Editing a helical minibinder against a response regulator receiver protein

The target was a response regulator receiver protein from Hyphomicrobiales, possibly just one domain of it. The binder was a helical minibinder of 71 residues.

Target sequence: MEVRARILIVEDEWLIAEDHAASLREAGYVVVGPVPSVKQALQAMENQEIDLALLDIQLWKEMSLPLAEHLKAKGVPFAFLSGYSDQKLPPDLSDREVIPKPVDAAFLAEAVARLCKHTG

Starting binder: SLEEERATLERRIAETLAGYEDRLEELEEEIAAAGGGDPDLLRLYEIVRPKEKGFRARARVRRAKLAARMQ

A model of the two together, with the target as the first chain:
């Protein structure tokens, strides 16, 4: 029985969100969301298991940093996605991978595979 | 159909752009009402403008991909 990893996508731009979701589904992952906000991401985490999250650093009206702190506290692996904005992460999050946008499908799938630690 | 996909894509793009335009206009009015120097409003404006520009660029790419499929 093979269990496909469940990847939460937190991204407020629907074109980006759809492209990333399609890329990960093609790679064999289950996509949770995508969701456009921290609130909806937290709700998604309450409703189902998440193996890894991909967080846009800057969402429409907020940064994803509170969600990142929540994921860290729960031990859920995650990486940030960054647009062209120059943004500084808090020191306790500065060790997390930051993937610059735009990102191609192969790179995204490889990053997810690396971050998902499977014993098998 | 591909023609239905194009119509749906264009509708979603137009709605999204209208949303960005409305938000930027609202911020411009709030900035003016506050005298032009409110740093929180200026910061919000500078968050939204790059997102709109990026969306326009991605919409152009998605349009081109669909057009190629229709040929």
């Amino acid at each position: 029985m093979e269990v496909r990893a469940r990847i939460l996508i937190v991204e407020d731009e629907w074109l980006i969100a759809e492209d990333h979701a399609a890329s990960l589904r093609e790679a064999g992952y289950v996509v949770v969301g995508p969701v456009p906000s921290v609130k909806q991401a937290l709700q998604a985490m309450e409703n189902q298991e998440i193996d890894l999250a991909l967080l846009d650093i800057q969402l429409w009206k907020e940064m994803s940093l509170p969600l990142a702190e929540h994921l860290k506290a729960k031990g859920v692996p995650f990486a940030f996605l960054s647009g062209y904005s120059d943004q500084k992460l808090p020191p306790d999050l500065s060790d997390r991978e930051v993937i610059p946008k735009p990102v191609d499908a192969a790179f995204l799938a490889e990053a997810v595979a690396r971050l998902c630690k499977h014993t098998g | 159909s591909l023609e239905e996909e194009r119509a749906t894509l264009e509708r979603r793009i137009a709605e999204t752009l209208a949303g960005y335009e409305d938000r930027l206009e609202e911020l411009e009015e709030e900035i003016a009402a506050a005298g032009g120097g409110d740093p929180d409003l200026l910061r919000l404006y500078e968050i939204v403008r790059p997102k709109e520009k990026g969306f326009r660029a991605r919409a152009r790419v998605r349009r081109a991909k669909l057009a190629a499929r229709m040929q």

The site combined a target helix bearing W14, L15, I16, E18 and D19 with loops bearing D12, Q58 and W60, plus D56 on a strand. The binder's first helix lay against the two tryptophans, while its second supplied F55 and the basic residues K51, R58 and R62.

All structures and outcomes here were computed, not measured, and real binding may differ. Each step was compared with the reference, the best design up to that point.

Step 1 was I13L, and the variant was predicted to match the reference as a binder. Leucine rested against target W14 just as isoleucine had, suggesting that either greasy side chain served. The reference kept I13.

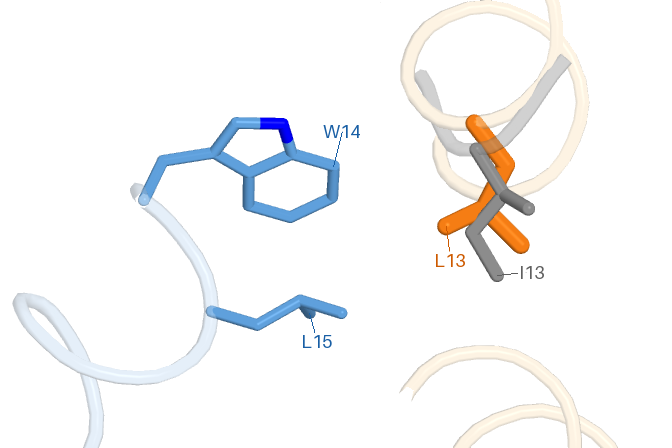
I13L beside target W14 and L15, with the old side chain in gray, the new one in orange and target residues in blue. In every panel, a dashed line is a polar contact in that particular model; the description keeps to bonds found in a majority of the models.

Step 2 tried T16Q+K51E, and the predicted effect on binding was strongly unfavorable. Binder T16 had hydrogen-bonded to target W14, while K51 had formed salt bridges with target D12 and D56 and a hydrogen bond to the backbone of Q58. The variant could not be placed reliably. Putting an acid among acids was a plausible cause, though the longer glutamine may have contributed.

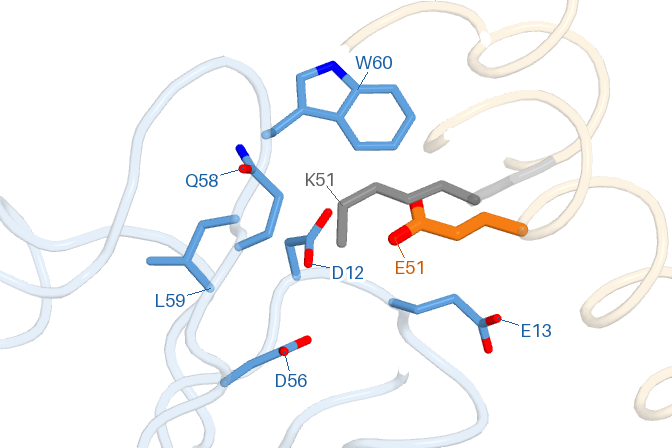
K51E with target D12, D56, Q58 and their neighbors.

With Y20W+F55Y in step 3, the binder likely ranked far below the reference. Binder Y20 had leaned on target W60, and F55 on W14 and L15. No trustworthy complex emerged. Both edits enlarged an aromatic side chain, so crowding at either spot was possible.

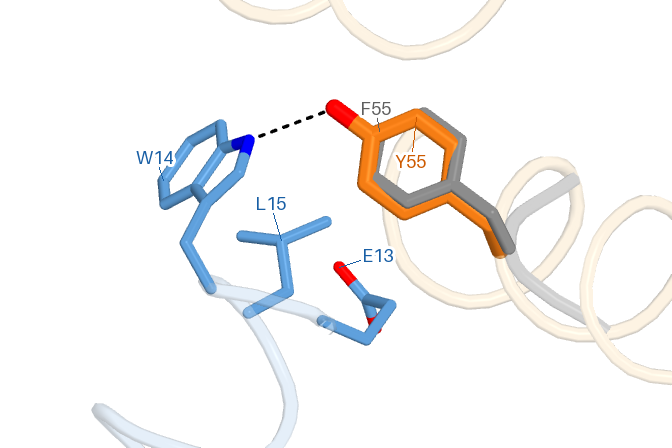
F55Y with target E13, W14 and L15.

In step 4, with T16S+P50M, modelled binding appeared enhanced. Serine preserved the hydrogen bond to target W14. Proline had made no lasting contact, whereas methionine reached target Y84, and binder R58 gained a salt bridge to target D19. Methionine suits aromatic faces, and removing a proline can steady a helix, but neither edit was tested alone. Both entered the reference.

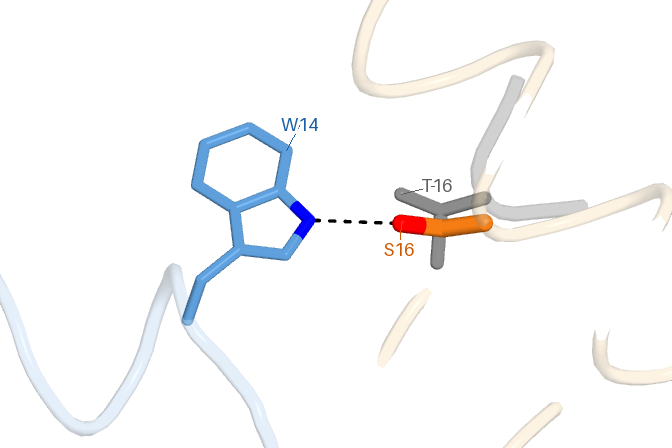
T16S next to target W14.

Step 5 made R23K+I47S, and the reference was predicted to remain the better binder. Binder R23 had lain against target W60 and K61, but lysine reached only W60. Serine gave up the packing of I47 on target Q58 and merely grazed S85. Both edits shrank the contact surface, which probably explained the decline.

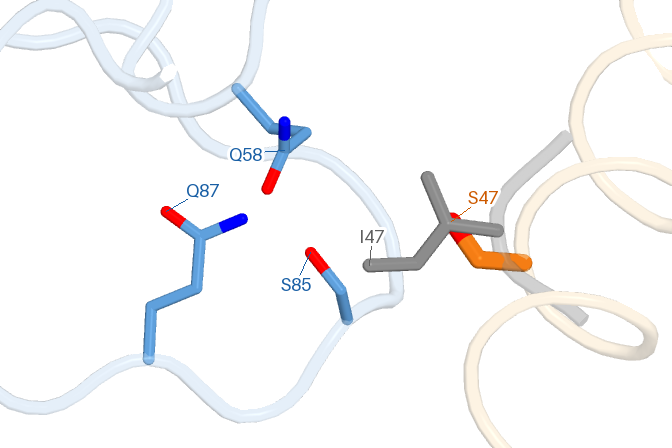
I47S with target Q58, S85 and Q87.

Step 6, G19E+E28R, had essentially no predicted effect on binding. Glutamate settled against target W60, which glycine had only brushed, and position 28 stayed off the interface. Binder R58 switched its salt bridge from target D19 to E13. The added contact brought no evident net benefit, and neither edit was kept.

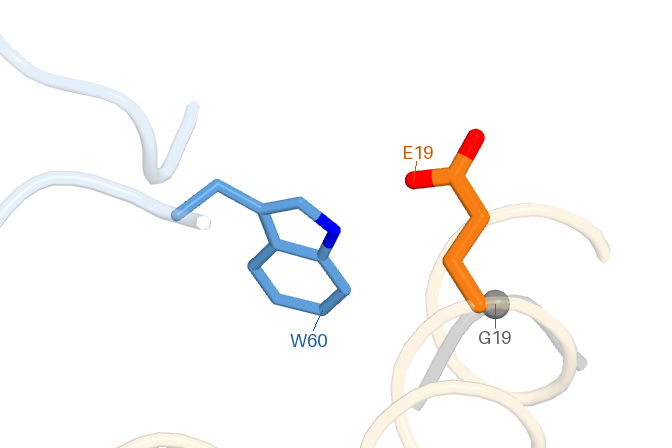
G19E next to target W60.

With Y20F+G54P in step 7, the binder likely fell far below the reference. Phenylalanine still met target W60, but proline lost the glycine's faint touch on target E13, and binder F55 also lost contact with E13. A proline within the helix, right beside F55, may have distorted it, although the missing tyrosine hydroxyl could not be ruled out.

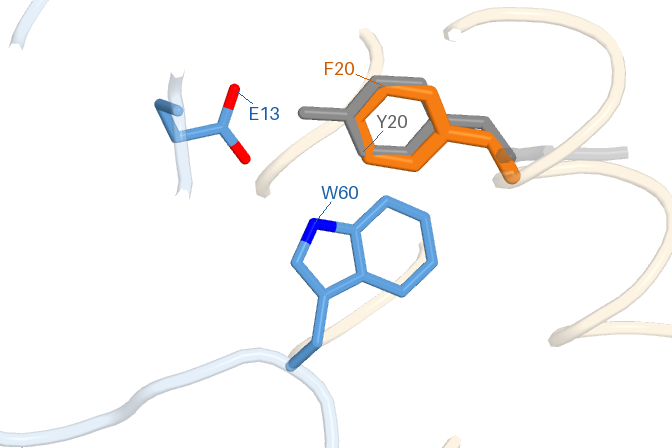
Y20F with target E13 and W60.

Under L44M+F55Y in step 8, modelled binding appeared greatly diminished. Binder L44 had touched target Q58, and F55 had sat against E13, W14 and L15. The variant had no dependable binding position. F55Y had now featured in two large setbacks, hinting that a hydroxyl fitted poorly there, though it had a companion edit each time.

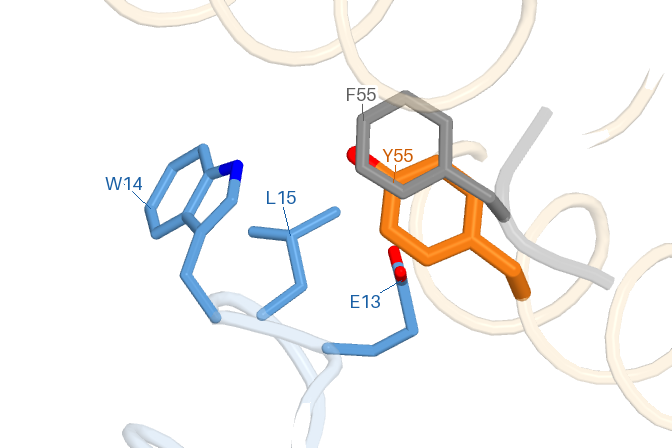
F55Y beside target E13, W14 and L15.

Step 9 introduced K51F+R58E, and the reference was expected to be by far the better binder. Binder K51 had paired with target D12 and D56, and R58 with target D19 while lying over L15 and I16. The model could not settle on a complex. Removing two positive charges and adding a negative one probably clashed with this acidic surface.

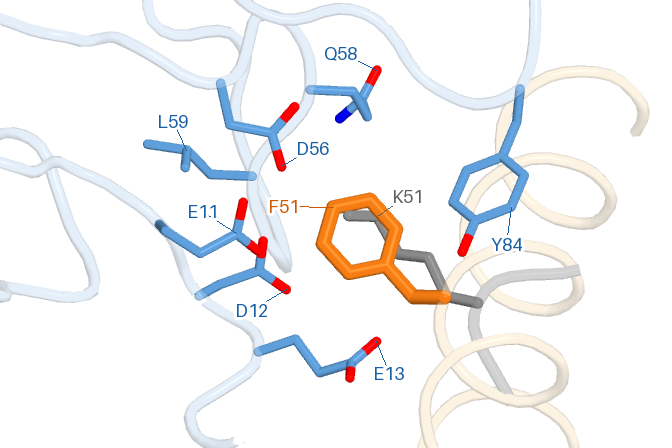
K51F laid onto the earlier design's pose, near target D12, D56, Q58 and Y84.

In step 10, the predicted effect of E4A+G19D was favorable. Aspartate packed against target W60, position 4 made no steady contact before or after, and binder R58 traded target D19 for E13. Step 6 had shown much the same changes without a gain, so the contacts did not explain the difference. Both edits were carried forward.

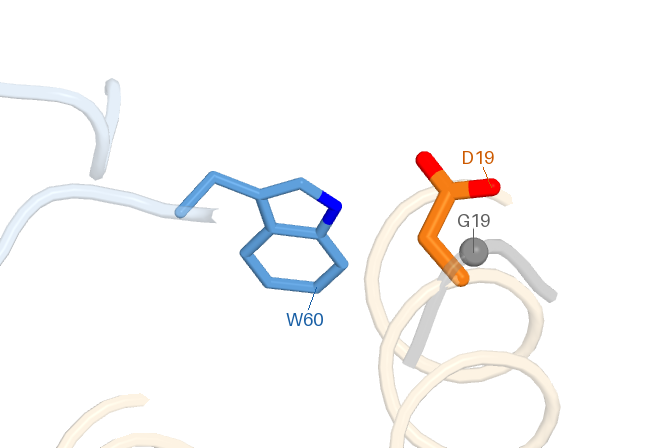
G19D next to target W60.

With Y20Q in step 11, the binder likely ranked far below the reference. Glutamine left target W60 and only skimmed E13, and the interface shifted. Binder I13 came off target W14, binder D19 off W60, and K51 stopped packing on Q58. New contacts, from binder R23 to target D12, L27 to W60 and E30 to K61, did not compensate. This lone edit suggested that tyrosine helped hold the binder in register.

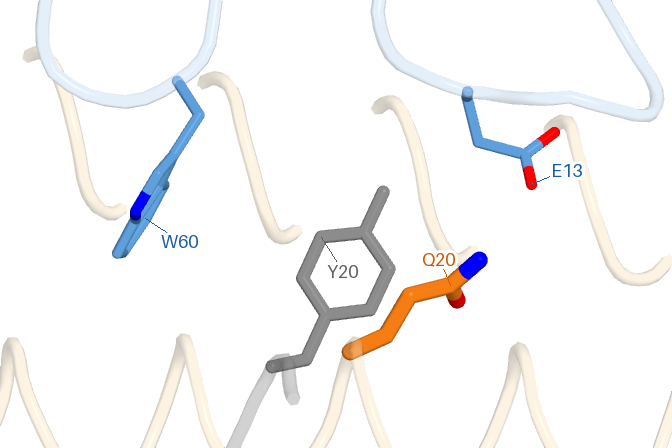
Y20Q with target E13 and W60.

With R23H in step 12, modelled binding appeared unaffected. Histidine lay against target W60 and K61 as arginine had, so a full positive charge seemed unnecessary there. The reference stayed as it was.

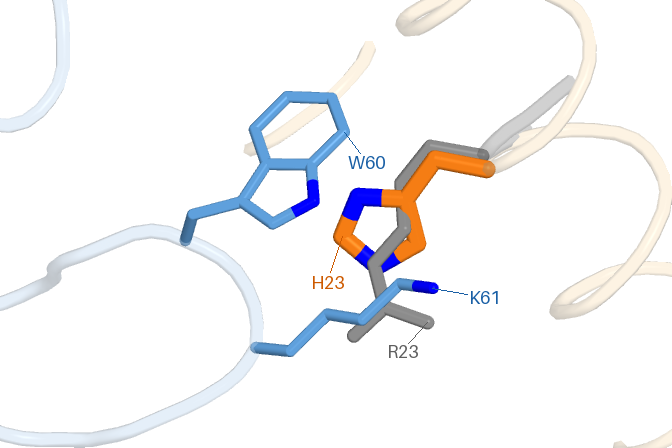
R23H with target W60 and K61.

Step 13 was S16W+K51T, and the reference was predicted to outperform it by a wide margin. Binder S16 had hydrogen-bonded to target W14, and K51 had bridged D12 and D56 despite the nearby positive charge of target K101. No reliable arrangement was found. Tryptophan may have been too bulky, and threonine was short and uncharged, so either could have been responsible.

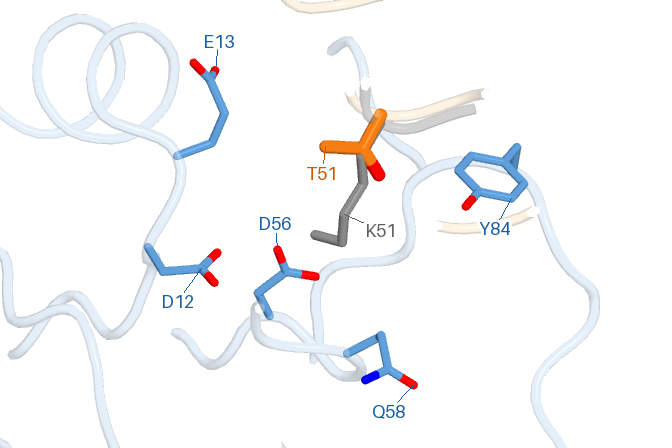
K51T with target D12, D56, Q58 and Y84.

For Y20W+R58H in step 14, the computed effect on binding was strongly unfavorable. Binder W20 sat on target E13 instead of W60. Histidine kept the packing on target L15 and I16 but lost the salt bridge to E13. Other contacts shifted just as they had with Y20Q, hinting that position 20 drove the rearrangement.

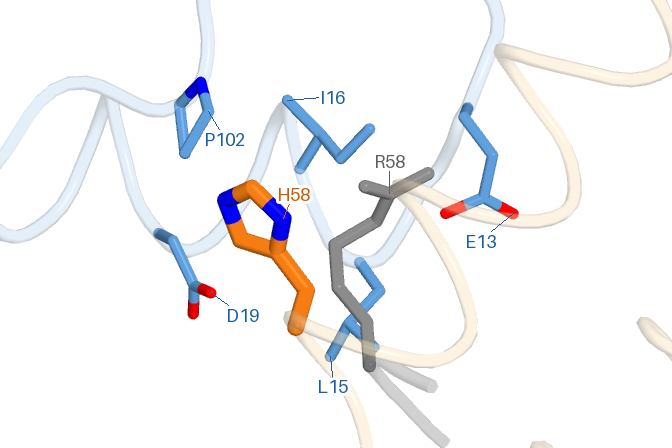
R58H with target E13, L15, I16 and D19.

With R23Y in step 15, the binder likely ranked above the reference. Tyrosine touched the same target residues, W60 and K61, so the gain did not come from new partners. Its broad ring may have covered the tryptophan and the lysine's carbon chain better than arginine or histidine did. R23Y joined the reference.

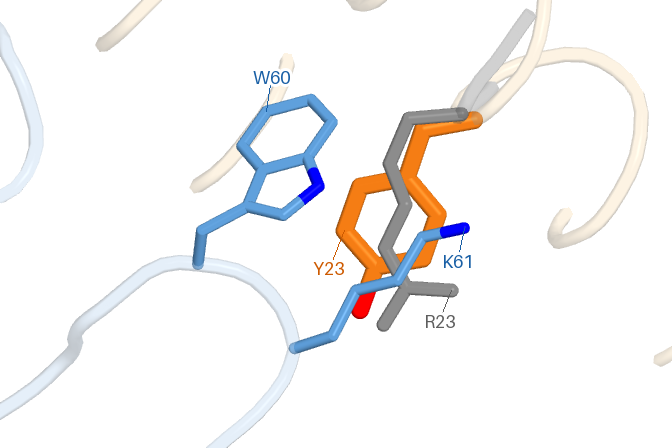
R23Y with target W60 and K61.

Given E26L+R58M in step 16, modelled binding appeared sharply diminished. Leucine forfeited the salt bridge from binder E26 to target K61. Methionine retained target L15 and I16 and added D19 and P102. Elsewhere, binder V48 and K51 met target W60 and K65 paired with target D19, while binder L9 left W14, D19 left W60 and Y23 left K61. Losing the charges may have let the binder slide.

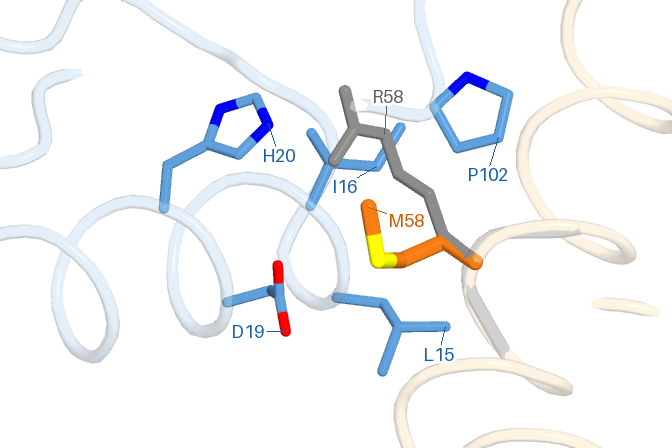
R58M with the old binder laid onto the new pose, near target L15, I16, D19 and P102.

Step 17 tried I47M+F55G, and the reference was predicted to be much the better binder. Binder I47 had nestled against target Q58, Y84 and Q87, with a backbone hydrogen bond to Y84, while F55 had covered W14 and L15. The variant could not be positioned with confidence. Glycine removed the ring and tends to loosen helices, a likely cause, though methionine's share was unknown.

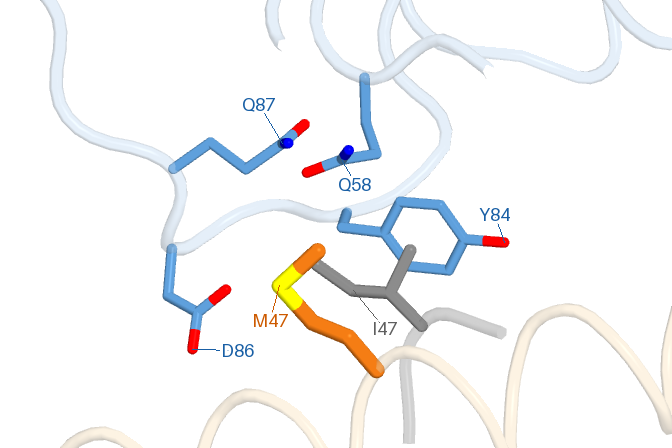
I47M laid onto the earlier design's pose, near target Q58, Y84, D86 and Q87.

The best design was the one from step 15, carrying E4A+T16S+G19D+R23Y+P50M. It was predicted to bind far better than the start, with a confidently modelled interface.

Final binder: SLEAERATLERRIAESLADYEDYLEELEEEIAAAGGGDPDLLRLYEIVRMKEKGFRARARVRRAKLAARMQ

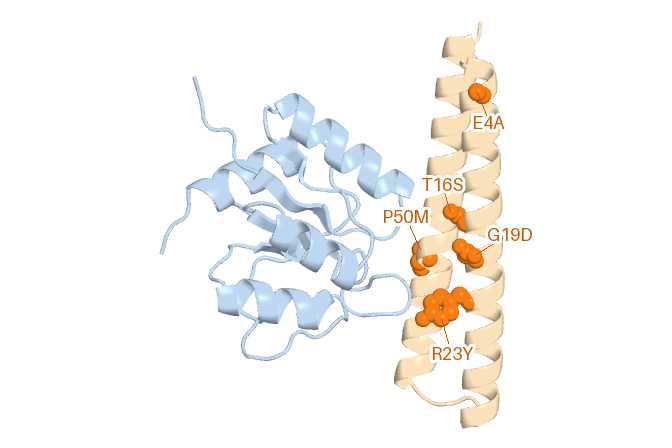
The final complex, with the target in pale blue, the binder in pale orange and side chains that differ from the start as orange spheres.

For this target, the predictions favored covering both tryptophans. Around target W14, that meant greasy binder residues at 9 and 13, a small hydroxyl at 16 and phenylalanine at 55. At target W60, it meant tyrosines at 20 and 23, the positions with the clearest evidence from single edits, alongside aspartate at 19. Binder I47 and M50 gave nonpolar cover to target Y84.

The favored designs also complemented the target's charges: binder K51 faced D12 and D56, R12 faced E18, R62 faced E18 and D19, R43 faced D86, and E26 faced K61, with R58 lying over L15 and I16. The predictions argued against replacing Y20 and, less directly because the edits came in pairs, against removing the positive charge at 51 or 58, altering F55, enlarging 16, shrinking 47 or placing proline at 54.